# Reshaping a nanobody against a PEGA domain-containing protein

A proline in a surface loop, flanked by tyrosines, marks this site on a bacterial PEGA domain-containing protein. The binder is a 123-residue nanobody. All structures and changes in binding described here are computed, not measured.

Target sequence: MHHLHRFIFFSVAMVLAATSCSHVTFAPKSRQGLMLLAIPPSAQVYVDHRYWGTGIELERIPRLLPIGRHELLIVTPDHYPYYSTFTLKAHELLRRRPGLVRISEK

Starting nanobody: QVQLVESGGGLVQAGGSLRLSCAASGFISSFAAYGWYRQAPGKEREFVAAILRIGSITYYADSVKGRFTISRDNAKNTVYLQMNSLKPEDTAVYYCAVDNRKGNMRFEDFDYWGQGTQVTVSS

Structure prediction before any mutation:
């Protein structure tokens, strides 16, 4: 189980050195993402089967994702699990305010 | 379509142990929840335990905490319920269930249910 996939700017600079077009042919195109709002601080958040972190770590912080469909799971000890799907368009920052429901003691 | 087959029920003396198994087949989302429920004669079906297919988060009814343990084997699409320190009030038909619906998973109604396995605890 490992945790981090970081794309940092370094990976592409060495691709080509053409005469007139010394262009880096590519840049990563993940310019869209998800920002979670109003989630419990202790919540554990999963996106696309990967652990993202806790509510404190993720609250109001954009996280980049590829274009297309994604799955969101939010779990806490004192709320019912919350499952959702969403689809990201290019350059979209999607804001989500999941309405988690506390587990009733009876 | 999902099919669920419970096994491992039977007759046991109070204080004893049983292990229930539930084999699931068909398409099951990686974010699905497995659940165990029970229903005694003349009573409403009640939640016993739940586990998500991802992570290690478990949920238990207060009446079984410390005595029952839910676990899973995702490679076999199988969920287990280890029942220890059994009491006569644990006598019921135990049902396996799966849910991957969107929204809050309230453990009140799951998408798919097994046919149940009888557990009888004698004094």
């Amino acid at each position: 189980m490992h945790h981090l996939h970081r794309f940092i700017f370094f990976s592409v600079a060495m691709v080509l050195a053409a005469t007139s077009c010394s262009h880096v042919t590519f840049a990563p195109k993940s310019r869209q993402g998800l920002m979670l709002l109003a989630i419990p601080p202790s919540a554990q958040v999963y996106v696309d089967h990967r652990y993202w972190g806790t509510g404190i770590e993720l609250e109001r912080i954009p996280r980049l994702l590829p274009i297309g469909r994604h799955e969101l799971l939010i779990v806490t000890p004192d709320h019912y699990p919350y499952y959702s799907t969403f689809t990201l368009k290019a350059h979209e920052l999607l804001r989500r305010r999941p309405g988690l429901v506390r587990i009733s003691e009876k | 379509q999902v099919q669920l087959v419970e096994s491992g029920g039977g007759l046991v003396q109070a204080g004893g142990s049983l292990r229930l198994s539930c084999a699931a087949s068909g398409f099951i989302s990686s974010f699905a929840a497995y659940g165990w429920y029970r229903q005694a004669p003349g009573k409403e079906r009640e939640f016993v335990a739940a586990i998500l297919r991802i992570g290690s988060i478990t949920y238990y009814a207060d009446s079984v905490k410390g005595r029952f343990t839910i676990s899973r084997d995702n490679a076999k699409n199988t969920v287990y319920l280890q029942m220890n320190s059994l009491k006569p009030e644990d006598t019921a038909v135990y049902y396996c269930a799966v849910d991957n619906r969107k929204g809050n998973m309230r453990f009140e109604d799951f998408d798919y249910w097994g046919q149940g396995t009888q557990v009888t605890v004698s004094s």

Numbering runs sequentially along each chain, without an antibody scheme. The binder's CDR2 and CDR3 loops gather around that proline, target Pro81, while CDR1 lies against target His49 and nearby strands. Each variant is built from the best design so far, the incumbent, and compared with it.

## Tyrosine in place of Leu52, phenylalanine in place of Ile57

In CDR2, Leu52 rests against target Leu73, Val75 and Pro81, and Ile57 against Val75. The doubly aromatic variant is predicted to bind less tightly than the incumbent. No reliable pose emerges. The rings may crowd this hydrophobic patch, though neither substitution can be blamed alone.

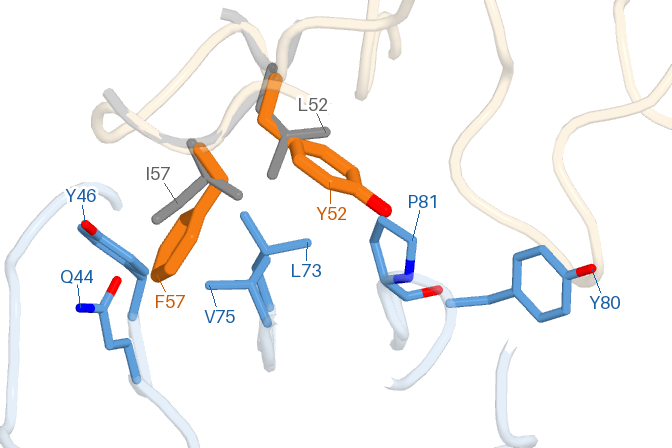
Tyrosine and phenylalanine (orange) in place of Leu52 and Ile57 (gray), overlaid on the earlier pose near target Leu73, Val75 and Pro81 (blue). Here and below, any dashes link polar atoms that lie close in one sampled model; only those that persist from model to model count as bonds in the text.

## Glycine in place of Tyr59

Tyr59 of CDR2 hydrogen-bonds to the backbone of target Thr76 and lies against Pro81 and Ile103. The glycine variant is expected to bind far worse. Its placement is uncertain, but losing both ring and hydroxyl plausibly removes an anchor.

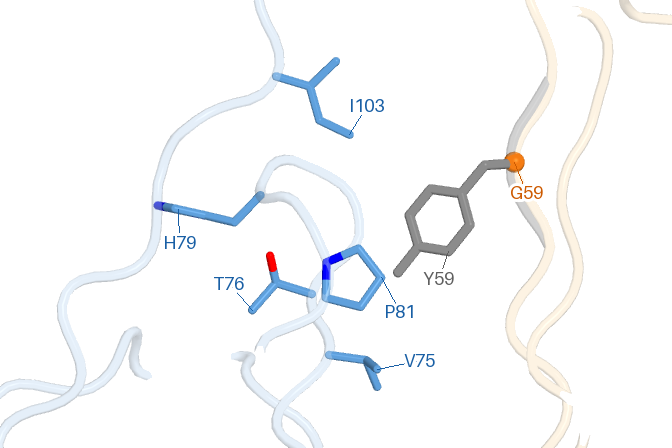
Glycine in place of Tyr59, overlaid on the earlier pose near target Thr76, Pro81 and Ile103.

## Alanine in place of Gly103

Gly103 in CDR3 shares a backbone hydrogen bond with target Tyr83. With alanine, the binder ranks alongside the incumbent in predicted binding, and glycine stays. Alanine only grazes Tyr83, and hydrogen bonds from binder Lys102 and Asn104 also disappear. The contacts do not explain why these losses cost so little.

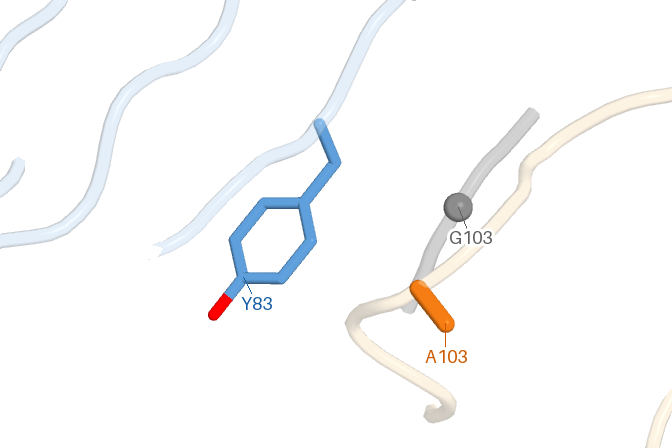
Alanine in place of Gly103 beside target Tyr83, with the old binder overlaid on the new pose.

## Asparagine in place of Arg106

Arg106 of CDR3 leans on target Tyr80. Carrying asparagine, the nanobody is predicted to be a weaker binder than the incumbent. There is no dependable pose, but the shorter side chain may cover the ring less well.

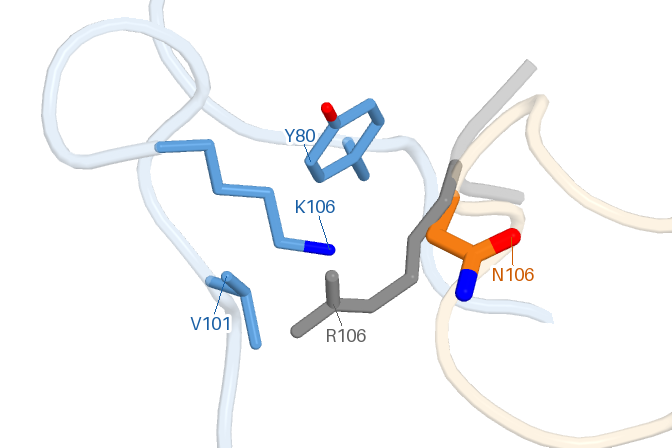
Asparagine in place of Arg106, near target Tyr80, Val101 and Lys106.

## Tyrosine in place of Gly103

This substitution puts a large ring where the CDR3 backbone pairs with target Tyr83. In models of the complex, the variant binds less favorably than the incumbent. The tyrosine finds no lasting partner, and the same hydrogen bonds vanish as with alanine. Since alanine is tolerated, bulk is the likelier problem.

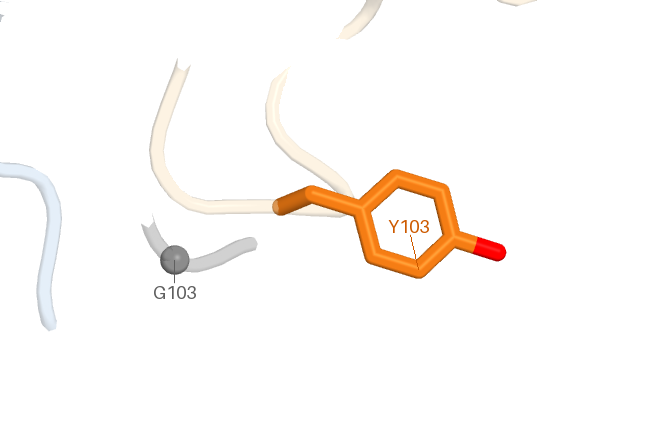
Tyrosine in place of Gly103, with the old binder overlaid on the new pose and no target residue close enough to draw.

## Valine in place of Tyr59

Valine offers a small hydrophobic group where the CDR2 tyrosine reaches target Thr76, Pro81 and Ile103. This variant is predicted to bind far less tightly than the incumbent, and its pose is unresolved. Together with the glycine result, this suggests that the position needs tyrosine's reach, its hydroxyl or both.

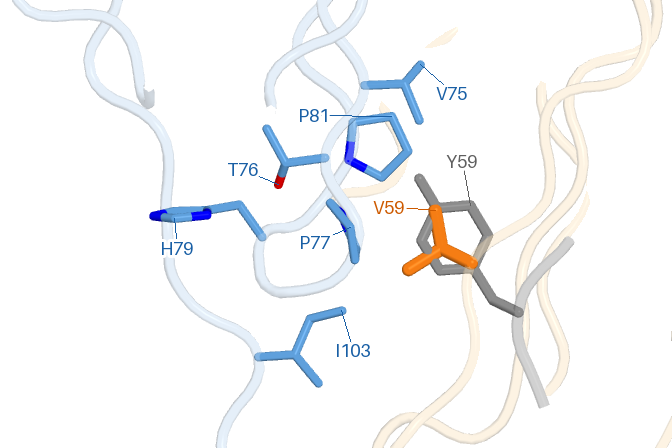
Valine in place of Tyr59, near target Thr76, Pro81 and Ile103.

## Histidine in place of Phe107

Phe107 in CDR3 sits against target Tyr80 and Pro81. The histidine variant is expected to bind far worse. It cannot be placed with confidence, but a smaller, more polar ring probably makes a poor partner for these nonpolar faces.

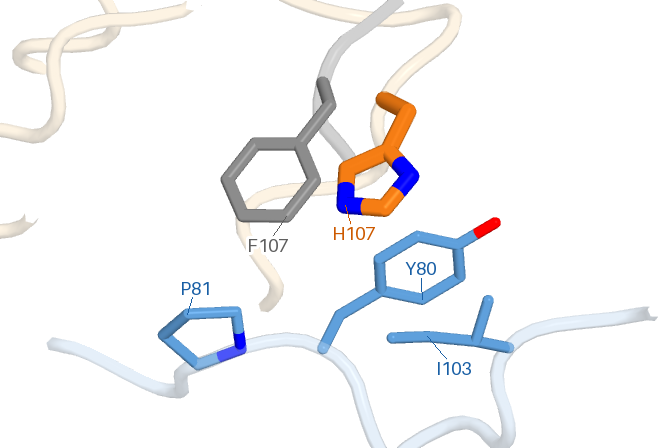
Histidine in place of Phe107, near target Tyr80, Pro81 and Ile103.

## Arginine in place of Ser30

Ser30 in CDR1 touches and hydrogen-bonds to target His49. With arginine, predicted binding is about level with the incumbent's, so serine stays. Arginine contacts target Asp48 and His49 and forms a salt bridge with Glu71. That gain may merely offset the lost hydrogen bond and the cost of stripping water from the charges.

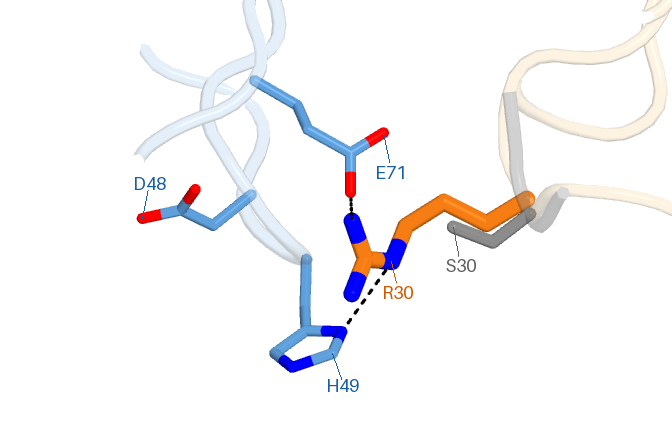
Arginine in place of Ser30, near target Asp48, His49 and Glu71.

## Methionine in place of Asn104

Asn104 of CDR3 hydrogen-bonds to the backbone of target Gly99 and Val101 and rests against Val101. Carrying methionine, the nanobody is modelled as a weaker binder than the incumbent. No clear pose results. Methionine cannot reproduce the amide's bonds and may be too long or flexible to compensate through packing.

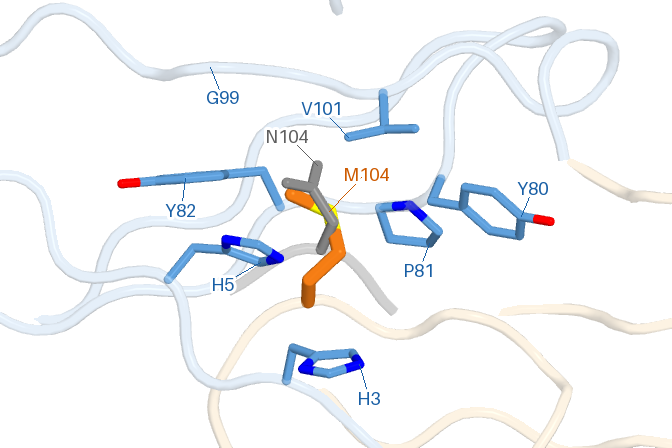
Methionine in place of Asn104, near target Tyr80, Gly99 and Val101.

## Isoleucine in place of Ala32, valine in place of Asn104

Ala32 in CDR1 has no stable target contact, while Asn104 bonds to the target backbone at Gly99 and Val101. In the computed complex, this variant binds more favorably and becomes the incumbent.

Ile32 meets target Tyr83, and Val104 nestles against target Tyr80 and Val101. The pose shifts: binder Arg53 gains a hydrogen bond to His49 and a salt bridge with Glu71, and binder Ile57 reaches Tyr46. Meanwhile, binder Ser30 loses its bond to His49, Phe31 leaves Tyr83, and Leu52 leaves Val75. Added hydrophobic packing may explain the gain, but the credit belongs to the pair.

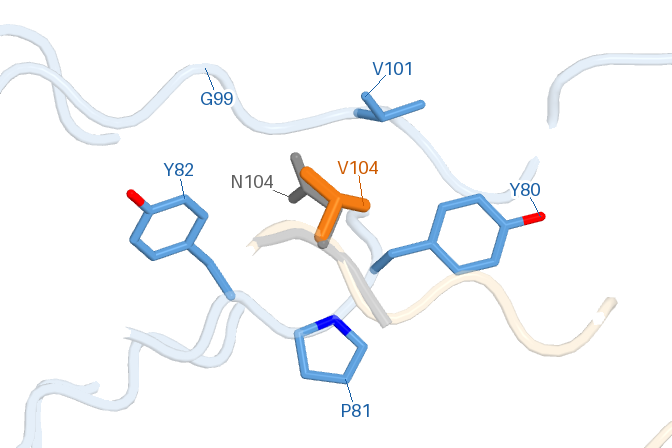
Valine in place of Asn104 near target Tyr80 and Val101, with the old binder overlaid on the new pose.

## Valine in place of Gly55

Gly55 in CDR2 only brushes target Tyr46. The valine variant is predicted to bind more tightly than the incumbent and replaces it. Valine lies against Tyr46, probably burying surface that glycine leaves open. The pose shifts again, with binder Ile54 moving from target Tyr46 to Tyr83 and binder Arg53 giving up its new polar contacts.

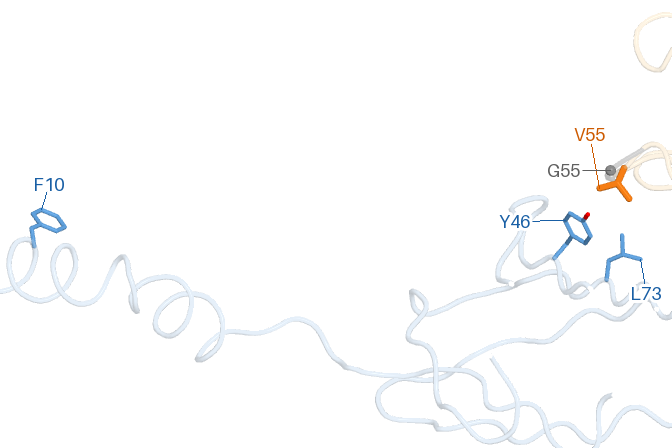
Valine in place of Gly55, near target Phe10, Tyr46 and Leu73.

## Tyrosine in place of Ile57

Ile57 in CDR2 touches target Val75. With tyrosine, the binder is expected to rank alongside the incumbent, and isoleucine is retained. The ring keeps the Val75 contact and adds Thr76, suggesting room for a larger residue but little reward for it.

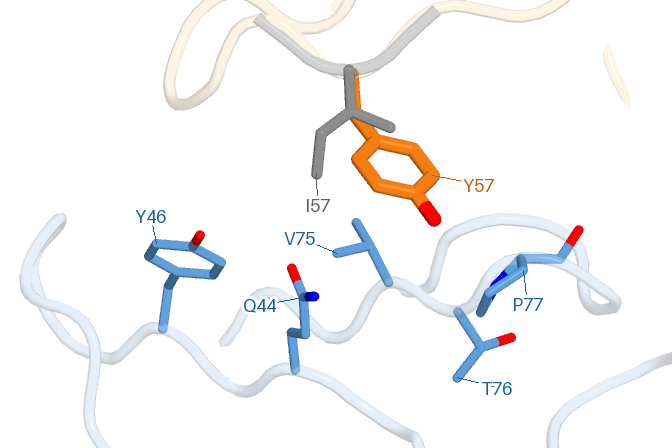
Tyrosine in place of Ile57, near target Val75 and Thr76.

## Isoleucine in place of Arg106

Arg106 in CDR3 now touches target Val101 as well as Tyr80. Carrying isoleucine, the nanobody is predicted to be a weaker binder. Isoleucine keeps only Tyr80, and binder Lys102 parts from target Ser84. As with asparagine, arginine's length or charge may be missed.

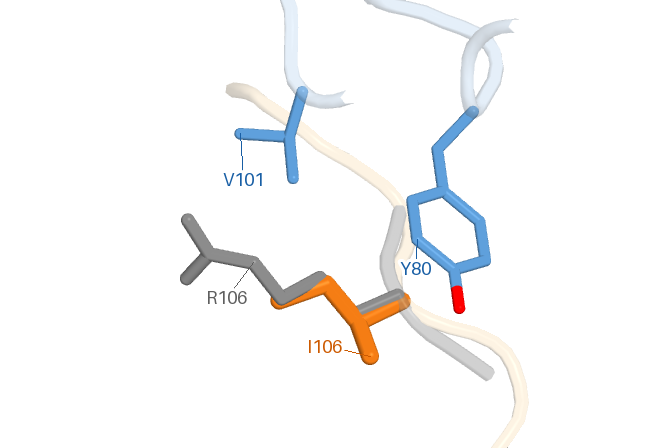
Isoleucine in place of Arg106, near target Tyr80 and Val101.

## Valine in place of Ile32, asparagine in place of Phe107

Ile32 in CDR1 contacts target Tyr83, and Phe107 in CDR3 covers target Tyr80 and Pro81. As modelled, the variant binds far less favorably than the incumbent and has no trustworthy pose. The histidine result makes the loss of Phe107 the main suspect, although trimming Ile32 could contribute.

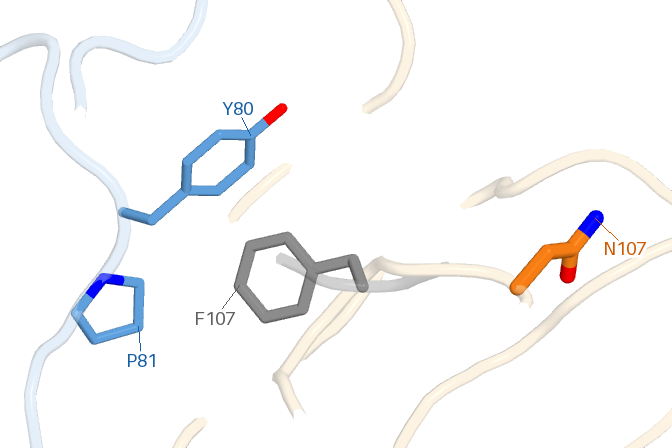
Asparagine in place of Phe107, overlaid on the earlier pose near target Tyr80 and Pro81.

## Glycine in place of Arg101

The binder's Arg101, in CDR3, makes only glancing contact with target Tyr83. The glycine variant is predicted to bind more tightly and becomes the incumbent. Glycine also just skims Tyr83, while binder Ile54 loses that residue and binder Lys102 no longer rests on target Ser84 and Thr85. These contacts do not explain the gain; perhaps glycine lets the loop relax.

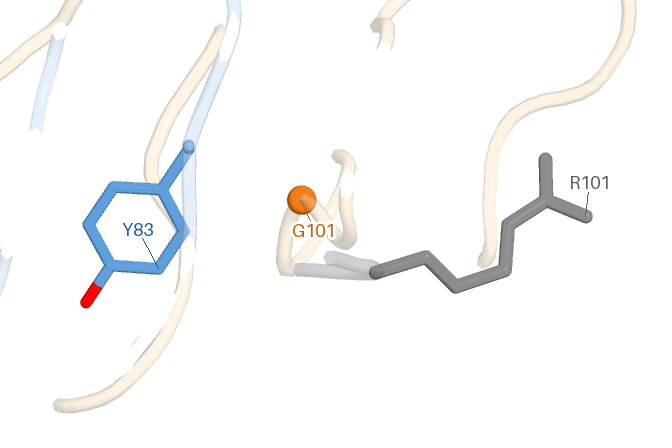
Glycine in place of Arg101, near target Tyr83.

## Glycine in place of Ser56, tyrosine in place of Ile57

In CDR2, Ser56 has no persistent target contact, and Ile57 touches target Val75. The variant is expected to bind about as well as the incumbent, and neither substitution is kept. Glycine finds no partner, tyrosine retains Val75, and binder Val55 gains target Leu73. This stretch again appears tolerant.

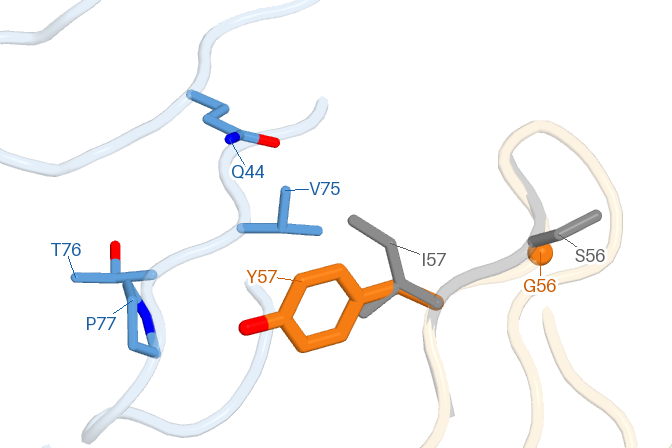
Glycine and tyrosine in place of Ser56 and Ile57, near target Gln44, Val75 and Thr76.

## Serine in place of Arg106

In the incumbent's CDR3, Arg106 lies against target Tyr80. With serine, the binder ranks far below the incumbent in predicted binding. Serine still touches Tyr80, so contact alone does not account for the drop. Every replacement tried here is shorter and uncharged, which points to reach, charge or both.

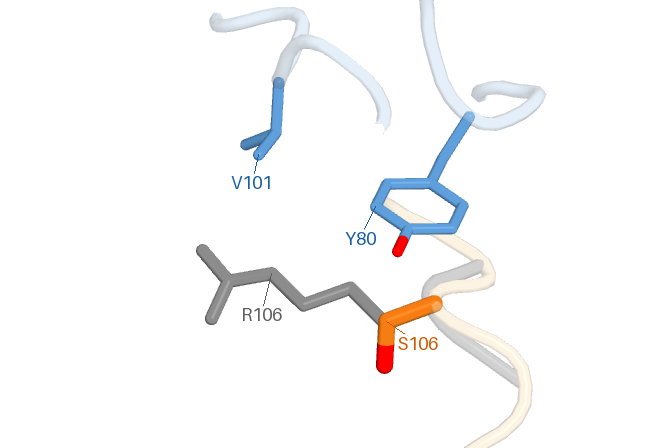
Serine in place of Arg106, near target Tyr80 and Val101.

## The resulting design and what the target favors

The best design carries isoleucine in place of Ala32, valine in place of Gly55, glycine in place of Arg101 and valine in place of Asn104. It is predicted to bind far better than the starting nanobody, with a confidently modelled interface.

Final nanobody: QVQLVESGGGLVQAGGSLRLSCAASGFISSFIAYGWYRQAPGKEREFVAAILRIVSITYYADSVKGRFTISRDNAKNTVYLQMNSLKPEDTAVYYCAVDNGKGVMRFEDFDYWGQGTQVTVSS

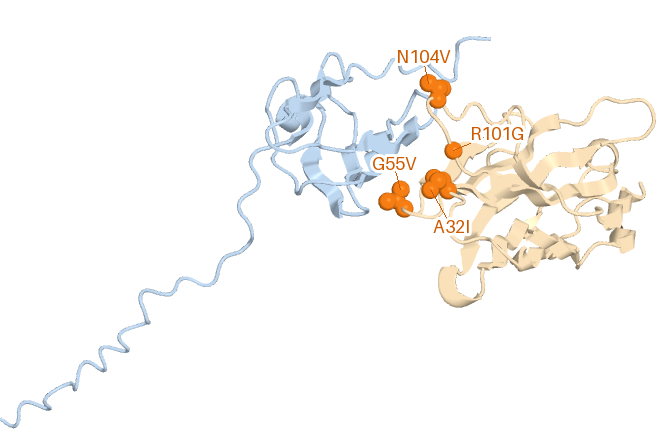
The whole final complex, with the target pale blue, the binder pale orange and side chains that differ from the start as orange spheres.

The predictions favor a binder that surrounds target Tyr80 and Pro81 with large side chains: tyrosine at 59, arginine at 106 and phenylalanine at 107. Backbone hydrogen bonds from binder Gly103 to target Tyr83 and from binder Met105 to target Pro81 align CDR3, while binder Leu52, Ile54 and Ile57 cover the strand bearing Leu73 and Val75.

Around that core, the models favor branched hydrophobic residues against the target's tyrosines: Val55 on Tyr46 and, tested as a pair, Ile32 on Tyr83 with Val104 on Tyr80. They also prefer glycine to arginine at binder position 101. An added salt bridge from position 30 or a tyrosine at 57 brings no clear predicted benefit. The predictions argue against shrinking Tyr59 or Arg106, making position 107 polar, putting a bulky ring at 103 or methionine at 104, and placing aromatics at 52 and 57 together.